A binder at this site on the Actinomycetes Uma2 family endonuclease faced a mixed surface: loop backbone available for hydrogen bonding, exposed hydrophobic side chains, and opposite charges lying close together.

Target sequence: MFSITVSRALTVADVLAAFVELTPPGVRLVVQPDEADIPDDVGDLWIRLVGNDDPAWPLSLDVVGGYDSALGPYPDLRVAEHMGVRHGVDVLCGVDPSVSDVDPLDPYYRLALVGGRWYLASAAGTRLMGPYVVADADGFREEPGDEPVELIRPVVVDIPEP

Starting antibody Fv: VH: EVQLVQSGAEVKKPGASVKVSCKASGYTFVVYDTHWVRQAPGQGLEWIGYIDPEDGRVTYARKFQGRVTMTADTSTSTVYMELSSLRSEDTAVYYCARRNWLDSKGFDYWGQGTLVTVSS VL: DVQVTQSPSSLSASVGDRVTITCRSSQSIFDRFNRTATSWYLHKPGKAPQLLIYEISNRASGVPDRFSGSGSGTDFTLTISSLQPEDFATYYCQQLNANFSTFGQGTKVEIK

Predicted complex (target, then binder):
Amino acid sequence: MFSITVSRALTVADVLAAFVELTPPGVRLVVQPDEADIPDDVGDLWIRLVGNDDPAWPLSLDVVGGYDSALGPYPDLRVAEHMGVRHGVDVLCGVDPSVSDVDPLDPYYRLALVGGRWYLASAAGTRLMGPYVVADADGFREEPGDEPVELIRPVVVDIPEP
Amino acid sequence: EVQLVQSGAEVKKPGASVKVSCKASGYTFVVYDTHWVRQAPGQGLEWIGYIDPEDGRVTYARKFQGRVTMTADTSTSTVYMELSSLRSEDTAVYYCARRNWLDSKGFDYWGQGTLVTVSS
Amino acid sequence: DVQVTQSPSSLSASVGDRVTITCRSSQSIFDRFNRTATSWYLHKPGKAPQLLIYEISNRASGVPDRFSGSGSGTDFTLTISSLQPEDFATYYCQQLNANFSTFGQGTKVEIK
Repeated sequence: MFSITVSRALTVADVLAAFVELTPPGVRLVVQPDEADIPDDVGDLWIRLVGNDDPAWPLSLDVVGGYDSALGPYPDLRVAEHMGVRHGVDVLCGVDPSVSDVDPLDPYYRLALVGGRWYLASAAGTRLMGPYVVADADGFREEPGDEPVELIRPVVVDIPEP
Repeated sequence: EVQLVQSGAEVKKPGASVKVSCKASGYTFVVYDTHWVRQAPGQGLEWIGYIDPEDGRVTYARKFQGRVTMTADTSTSTVYMELSSLRSEDTAVYYCARRNWLDSKGFDYWGQGTLVTVSS
Repeated sequence: DVQVTQSPSSLSASVGDRVTITCRSSQSIFDRFNRTATSWYLHKPGKAPQLLIYEISNRASGVPDRFSGSGSGTDFTLTISSLQPEDFATYYCQQLNANFSTFGQGTKVEIK
């Protein structure tokens, strides 16, 4: 299972059309427009649209199922490149240790597809990571995350064909 | 009737390896990550790492990096944790637990635990 | 790395007492729902740990309402409003996200 985050709110129809293009004929796709619990029958691929409280990154896609046979290797990166081309969106993915030299235990790192190019990025201080705590002489307070995603450096991502 | 059933107790010598199994039933195996946690005598709970059984992706705690290997067999709904280069301080009860990080509900079901004893 | 520290390491209390256990993480972390992923577990010798509280304040299924969680940022609290004889156990806080988990060192609650 994996999740990606996109820079524009896509509809169920937009997401379904992209996954139909990405998958072989006969793959059963289940696309849900809400935050419902994962169902007992996820089909071959189950995709959930999850809204985010971040106007720069308003939508996440949760993907569950047998994506090795349906999407091939590096399925999150493959979906991200397709979304970038098809919908003209930027995409955040999780960090893969084989692609990056960052500590995989750090919760803030992302792989970002921005303008068709891959970057190592940080989500630290963003609305995606939620409120953060500021400490000063007067005590603690929560602040909303207002920082943009930071593009740290370009990275090379070579996604093999299925 | 979610269940995680672990393999039996093990006695090992220093420098050996141990492989503990965790067989899942009563839930869709590939939807949940399987985490491993241990407790040494007189110590607290210590997180070891997890495996996503759908694609075999793993993440290990820094302390265990290079000594632990986790694998999954989806045909038997079983996860394995292998710890190598055993030392006496690896004597512990080892637990598996499930989690779906997409819903953030913590470790709701645990295996019964496997005692691993490392002695000379 | 995230470090998680509990306080106290042990305490003694009587049946009916209000018990408070605190947990501090070295940094704030959030789950995919943009919420702090703090959980609390009860652990008795010879048994598997039991989830009590997830996402700071949500009681797990079957957990009595005398257990409550609160907190924000890096500071979190488990409260037992009226301690019962079966509440003799060690309690662990956990910081949890998609990539890792860290447990506090535990708080042993002994009943007088």

All structures were predicted, and the binding outcomes were computed from them rather than measured. Binder residues are labelled heavy or light, and numbering runs sequentially along each chain.

## Step 1: CDR-H2

The heavy D55V change decreased the binder's predicted affinity for the target. Heavy D55 had hydrogen-bonded to target Y67 and rested against it. Valine's side chain cannot make that bond, a plausible cost, although the variant could not be placed reliably on the target. The starting design remained the running best.

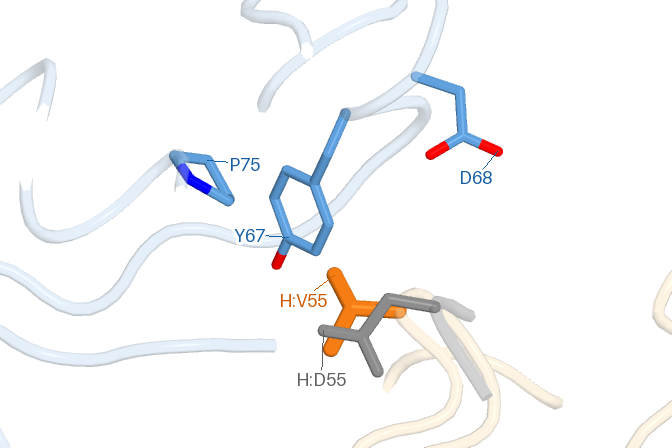
Heavy D55V near target Y67, D68 and P75, with the old side chain gray, the new one orange and target residues blue. Here and below, any dashes link polar atoms that lie close in one sampled model; the text follows the consensus of the predictions, so the two can differ.

## Step 2: CDR-H2 and CDR-L1

In the heavy E54K/light N34G variant, modelled recognition of the target was far poorer. Heavy E54 had hydrogen-bonded to the backbone of target M1 and G65 and lain against G65 and Y67, while light N34 had touched target L128. No dependable binding arrangement emerged. Lysine reversed the charge and glycine removed a side chain, so either could have contributed.

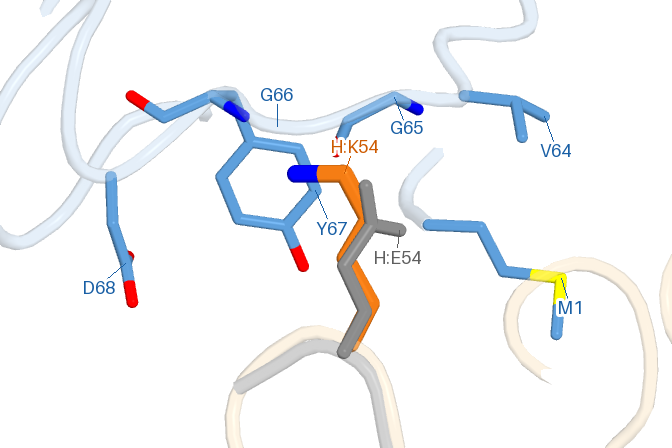
Heavy E54K laid onto the earlier pose, beside target M1, G65 and Y67.

## Step 3: CDR-H1 and CDR-H2

Swapped into the running best, heavy V31S/D55K severely impaired predicted binding. Heavy V31 had met target I38, and heavy D55 had engaged target Y67. Serine offered less hydrophobic surface, and lysine, like valine before it, lacked aspartate's hydrogen-bond acceptors. Both losses may have mattered, but the variant's placement was too uncertain to tell.

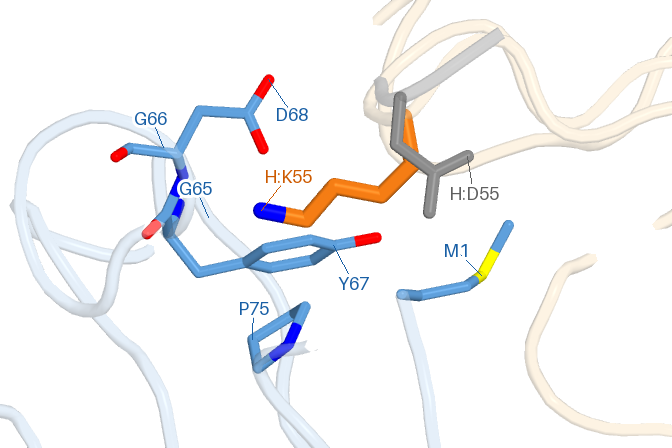
Heavy D55K laid onto the earlier pose, near target M1, Y67 and D68.

## Step 4: CDR-H2 and CDR-H3

With heavy D52G/K105F, the binder was expected to bind much less avidly. Heavy D52 had hydrogen-bonded to the backbone of target M1, whereas heavy K105 had made no consistent contact. Losing that bond was the more direct explanation, though no convincing complex was predicted and phenylalanine might also have disturbed CDR-H3.

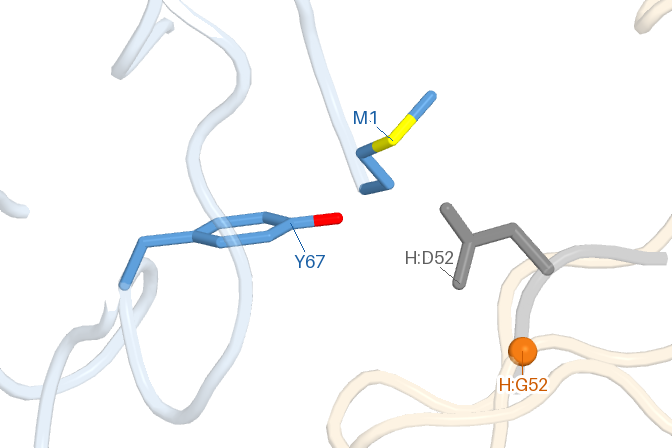
Heavy D52G beside target M1 and Y67.

## Step 5: CDR-H1 and CDR-H3

For heavy F29M/D103T, computed affinity improved. Neither position contacted the target consistently before or after, suggesting an indirect effect through loop shape or charge. Elsewhere, heavy D55 gained a hydrogen bond to the backbone of target M1, and light D31 gained a salt bridge to target R110 and contact with M129. Heavy E54 lost its backbone bonds to target M1 and G65. Both changes were carried forward.

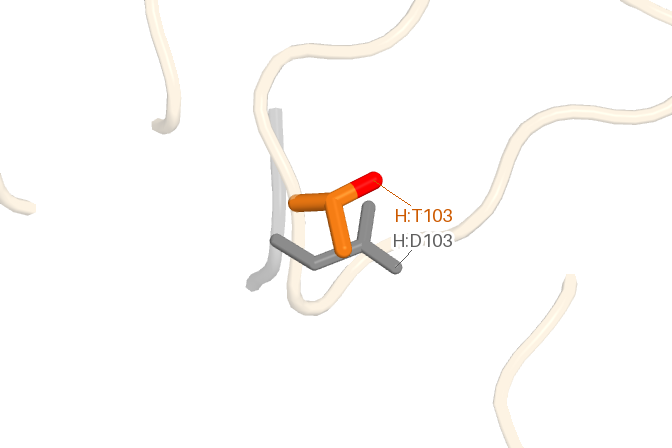
Heavy D103T, with no target residue close enough to be drawn.

## Step 6: CDR-H1

The heavy D33E change left predicted affinity about the same. Aspartate and the longer glutamate both only grazed target M1, and heavy R57 lost a salt bridge to target D76. The change was not kept.

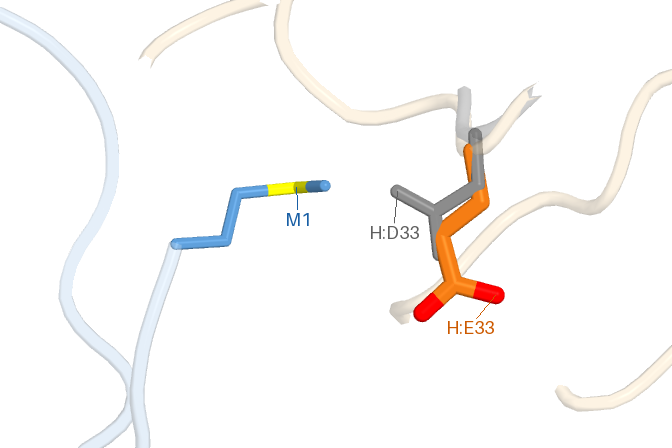
Heavy D33E beside target M1.

## Step 7: CDR-H2 and CDR-L1

In the heavy D52L/light Q27F variant, predicted recognition was much poorer. Heavy D52 had both touched target M1 and bonded to its backbone, and light Q27 had rested on target Y108. The variant had no reliable placement. Leucine, like glycine in step 4, could not supply the side-chain hydrogen bond, pointing to a role for the aspartate, though neither replacement was tried alone.

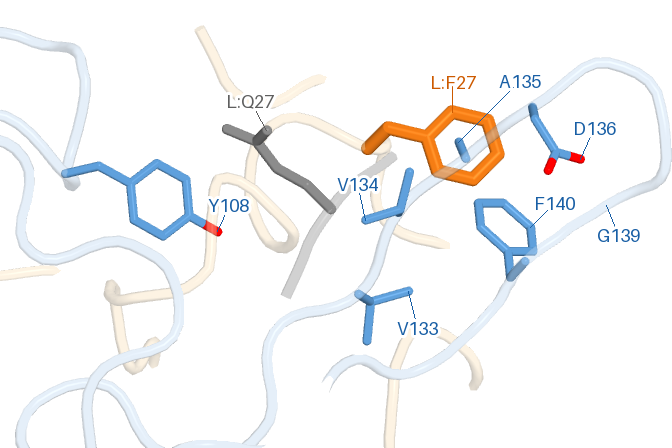
Light Q27F laid onto the earlier pose, near target Y108, V133 and F140.

## Step 8: CDR-H3 and CDR-L1

Introduced into the running best, heavy W101F/light D31Y impaired modelled binding. Heavy W101 had spanned target M1, F2, S3, D62 and V64, but the smaller phenylalanine reached only M1 and V64. Light Y31 lost the salt bridge to target R110 and merely brushed L128 and M129. The binder shifted, and new contacts with target W46 and Y67 apparently did not compensate.

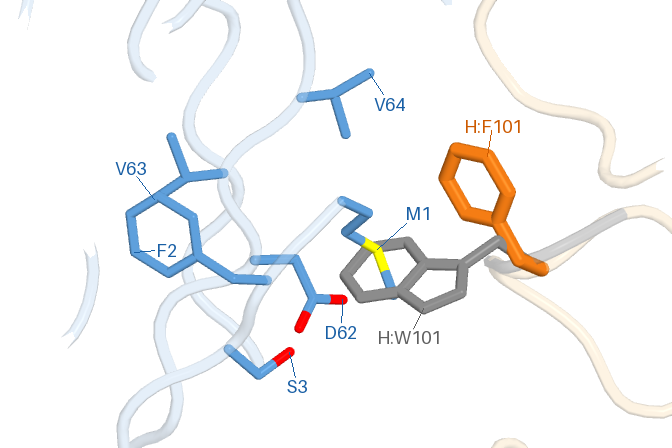
Heavy W101F among target M1, F2, S3, D62 and V64.

## Step 9: CDR-H3 and CDR-L1

With heavy L102F/light R35Y, the binder was predicted to bind far less avidly. Heavy L102 had nestled among target I38, W46, R48 and D62, where a rigid aromatic ring may have fitted badly. Light R35 had formed a salt bridge with target D62, close to the positive R48, and tyrosine removed its charge. Without a trustworthy complex, neither explanation could be checked.

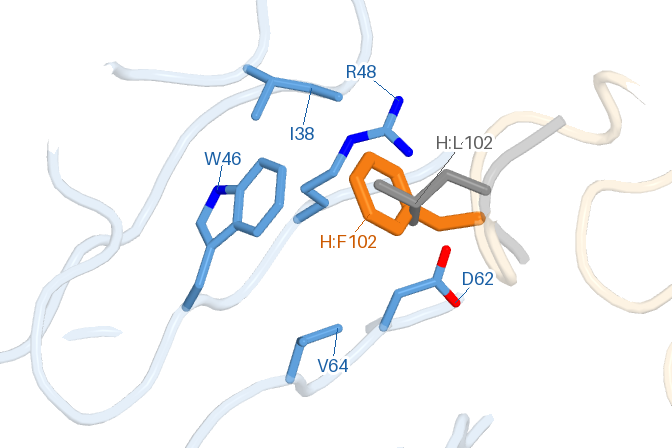
Heavy L102F among target I38, W46, R48 and D62.

## Step 10: CDR-H1 and CDR-L1

For heavy V31I/light R35K, computed affinity improved. Heavy V31 had rested on target I38, while the larger isoleucine lightly touched M1, I38, V42 and V64. Light K35 made no consistent contact, giving up the salt bridge to target D62 but perhaps also relieving repulsion from R48.

Light N34 and N99 gained hydrogen bonds to the backbone of target G130 and D106, respectively, and heavy R62 met target L105. Light D31 lost its bridge to target R110, suggesting that it was dispensable. Both changes entered the running best, their separate effects unknown.

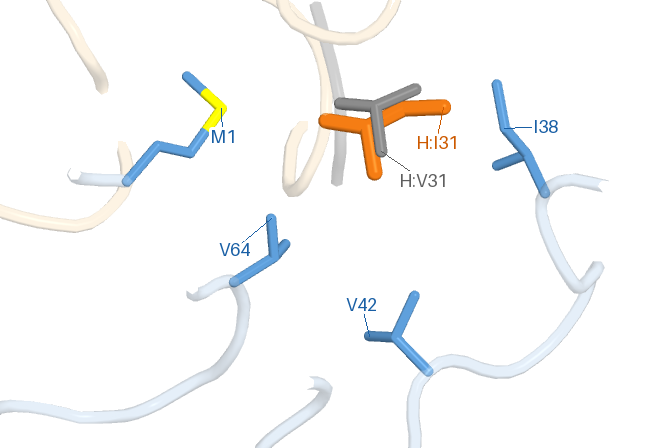
Heavy V31I near target M1, I38, V42 and V64.

## Step 11: CDR-L1 and CDR-L3

The light F33R/N99R changes decreased predicted affinity. Light N99 had bonded to the backbone of target P104 and D106 and lain against L105. Arginine bonded to the backbone of target V95 and P104 instead, without the L105 contact. Light position 33 traded faint contacts with target R48 and D62 for one with V50. Compact asparagine may have suited the target loop better, but the pairing left that open.

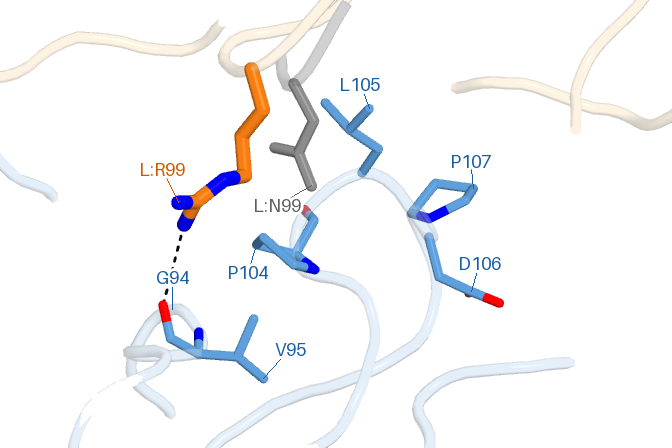
Light N99R near target V95, P104, L105 and D106.

## Step 12: CDR-H2

In the heavy E54Y variant, modelled recognition was far poorer. In the running best, heavy E54 again bonded to target backbone, at M1, G65 and G66, and lay against G65 and Y67. Tyrosine only grazed target G65, and heavy W101 lost contact with target F2. Consistent with step 2, this isolated change suggested that the carboxylate mattered, probably as a partner for backbone NH groups.

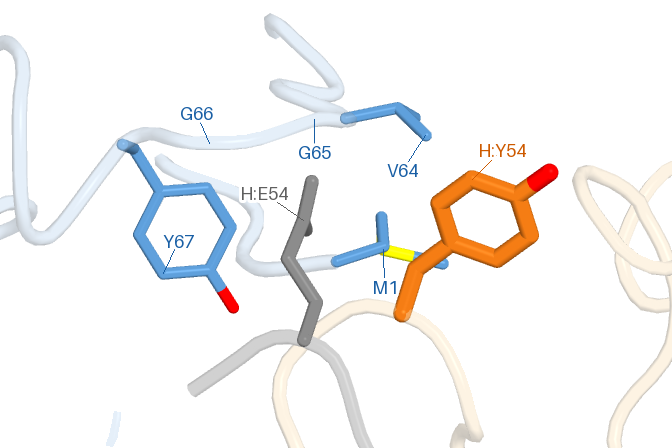
Heavy E54Y beside target M1, G65, G66 and Y67.

## Step 13: CDR-H1

Swapped into the running best, heavy D33E boosted predicted binding and was carried forward. Either side chain still only brushed target M1, but nearby heavy I31 now settled against target V64. The same change had been neutral in step 6, before heavy V31I/light R35K, so its benefit may have depended on that background. Its own contacts did not explain the gain.

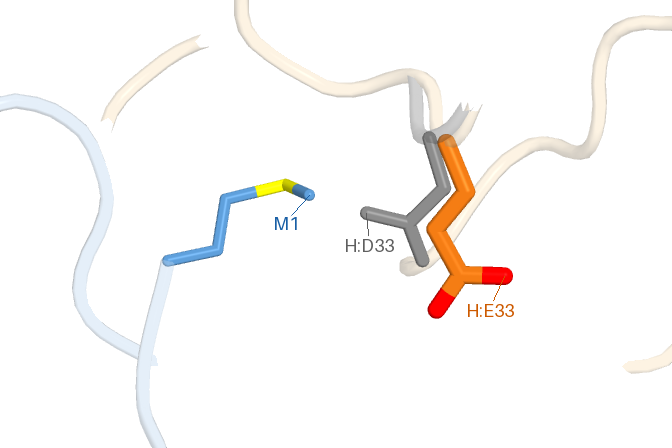
Heavy D33E next to target M1.

## Step 14: CDR-L1

With light R32T/F33I, the binder was expected to bind much less avidly. Light R32 had formed a salt bridge with target D62 despite nearby R48, and light F33 had skimmed both. The binder moved: light T32 made a backbone-to-backbone hydrogen bond with target L128, and light I33 met target T5, L92 and R110. Light F30 left target P131, and heavy V30 left target V64. The original pair may have helped hold the binder's orientation.

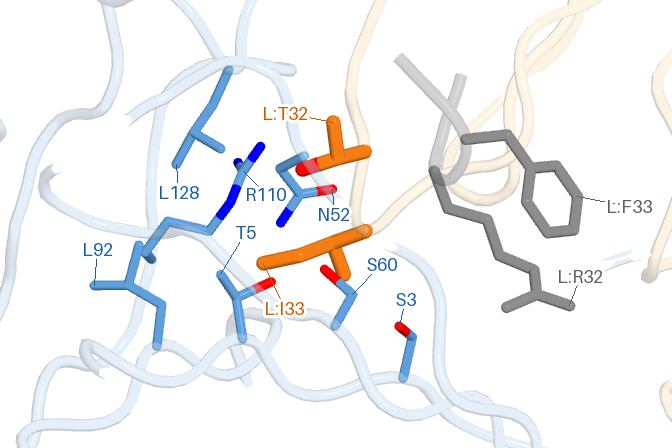
Light R32T/F33I with the old binder laid onto the new pose, near target T5, L92, R110 and L128.

## Step 15: CDR-H3

For heavy N100L, computed affinity worsened sharply. Heavy N100 had no persistent target contact and the variant could not be placed reliably, so contacts offered no explanation. The asparagine may have shaped the loop presenting heavy W101 and L102.

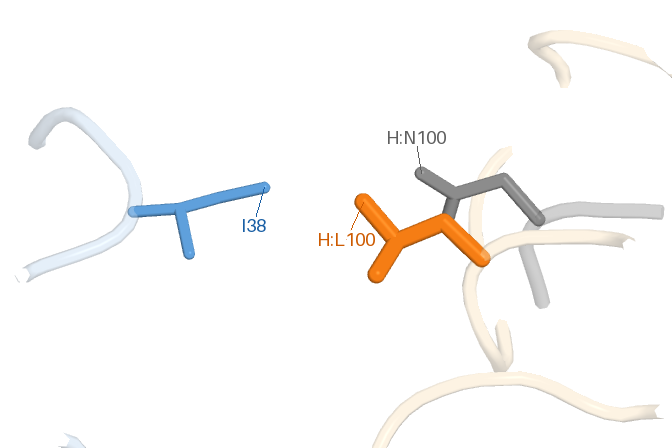
Heavy N100L with target I38.

## The resulting design

The best design came from step 13 and carried heavy F29M/V31I/D33E/D103T and light R35K. Its predicted binding was far better than that of the start, with moderate confidence in the modelled interface.

Final antibody Fv: VH: EVQLVQSGAEVKKPGASVKVSCKASGYTMVIYETHWVRQAPGQGLEWIGYIDPEDGRVTYARKFQGRVTMTADTSTSTVYMELSSLRSEDTAVYYCARRNWLTSKGFDYWGQGTLVTVSS VL: DVQVTQSPSSLSASVGDRVTITCRSSQSIFDRFNKTATSWYLHKPGKAPQLLIYEISNRASGVPDRFSGSGSGTDFTLTISSLQPEDFATYYCQQLNANFSTFGQGTKVEIK

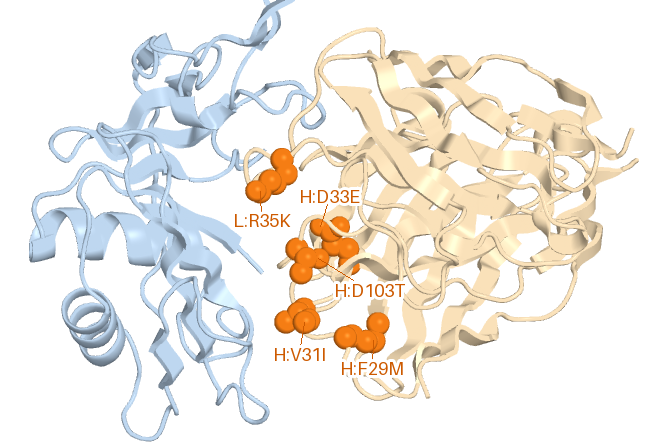
The whole final complex, with the target pale blue, the binder pale orange and side chains that differ from the start as orange spheres.

## What the target wanted

The predictions favored acidic CDR-H2 side chains facing target M1 and the G65 to Y67 loop. Single changes supported heavy E54 and D55, and paired changes supported heavy D52. On paired evidence, they also favored a broad aromatic at heavy W101 over the target's N-terminus and V64, a branched aliphatic at heavy L102 against target I38 and W46, a cation at light R32 for target D62, and a compact amide at light N99 for the backbone of target P104 and D106.

Gains came from mostly modest changes around these anchors. The predictions argued against removing or reversing the CDR-H2 charges, resizing the CDR-H3 hydrophobic residues, or assuming that a loop residue without target contacts, such as heavy N100, was free to change.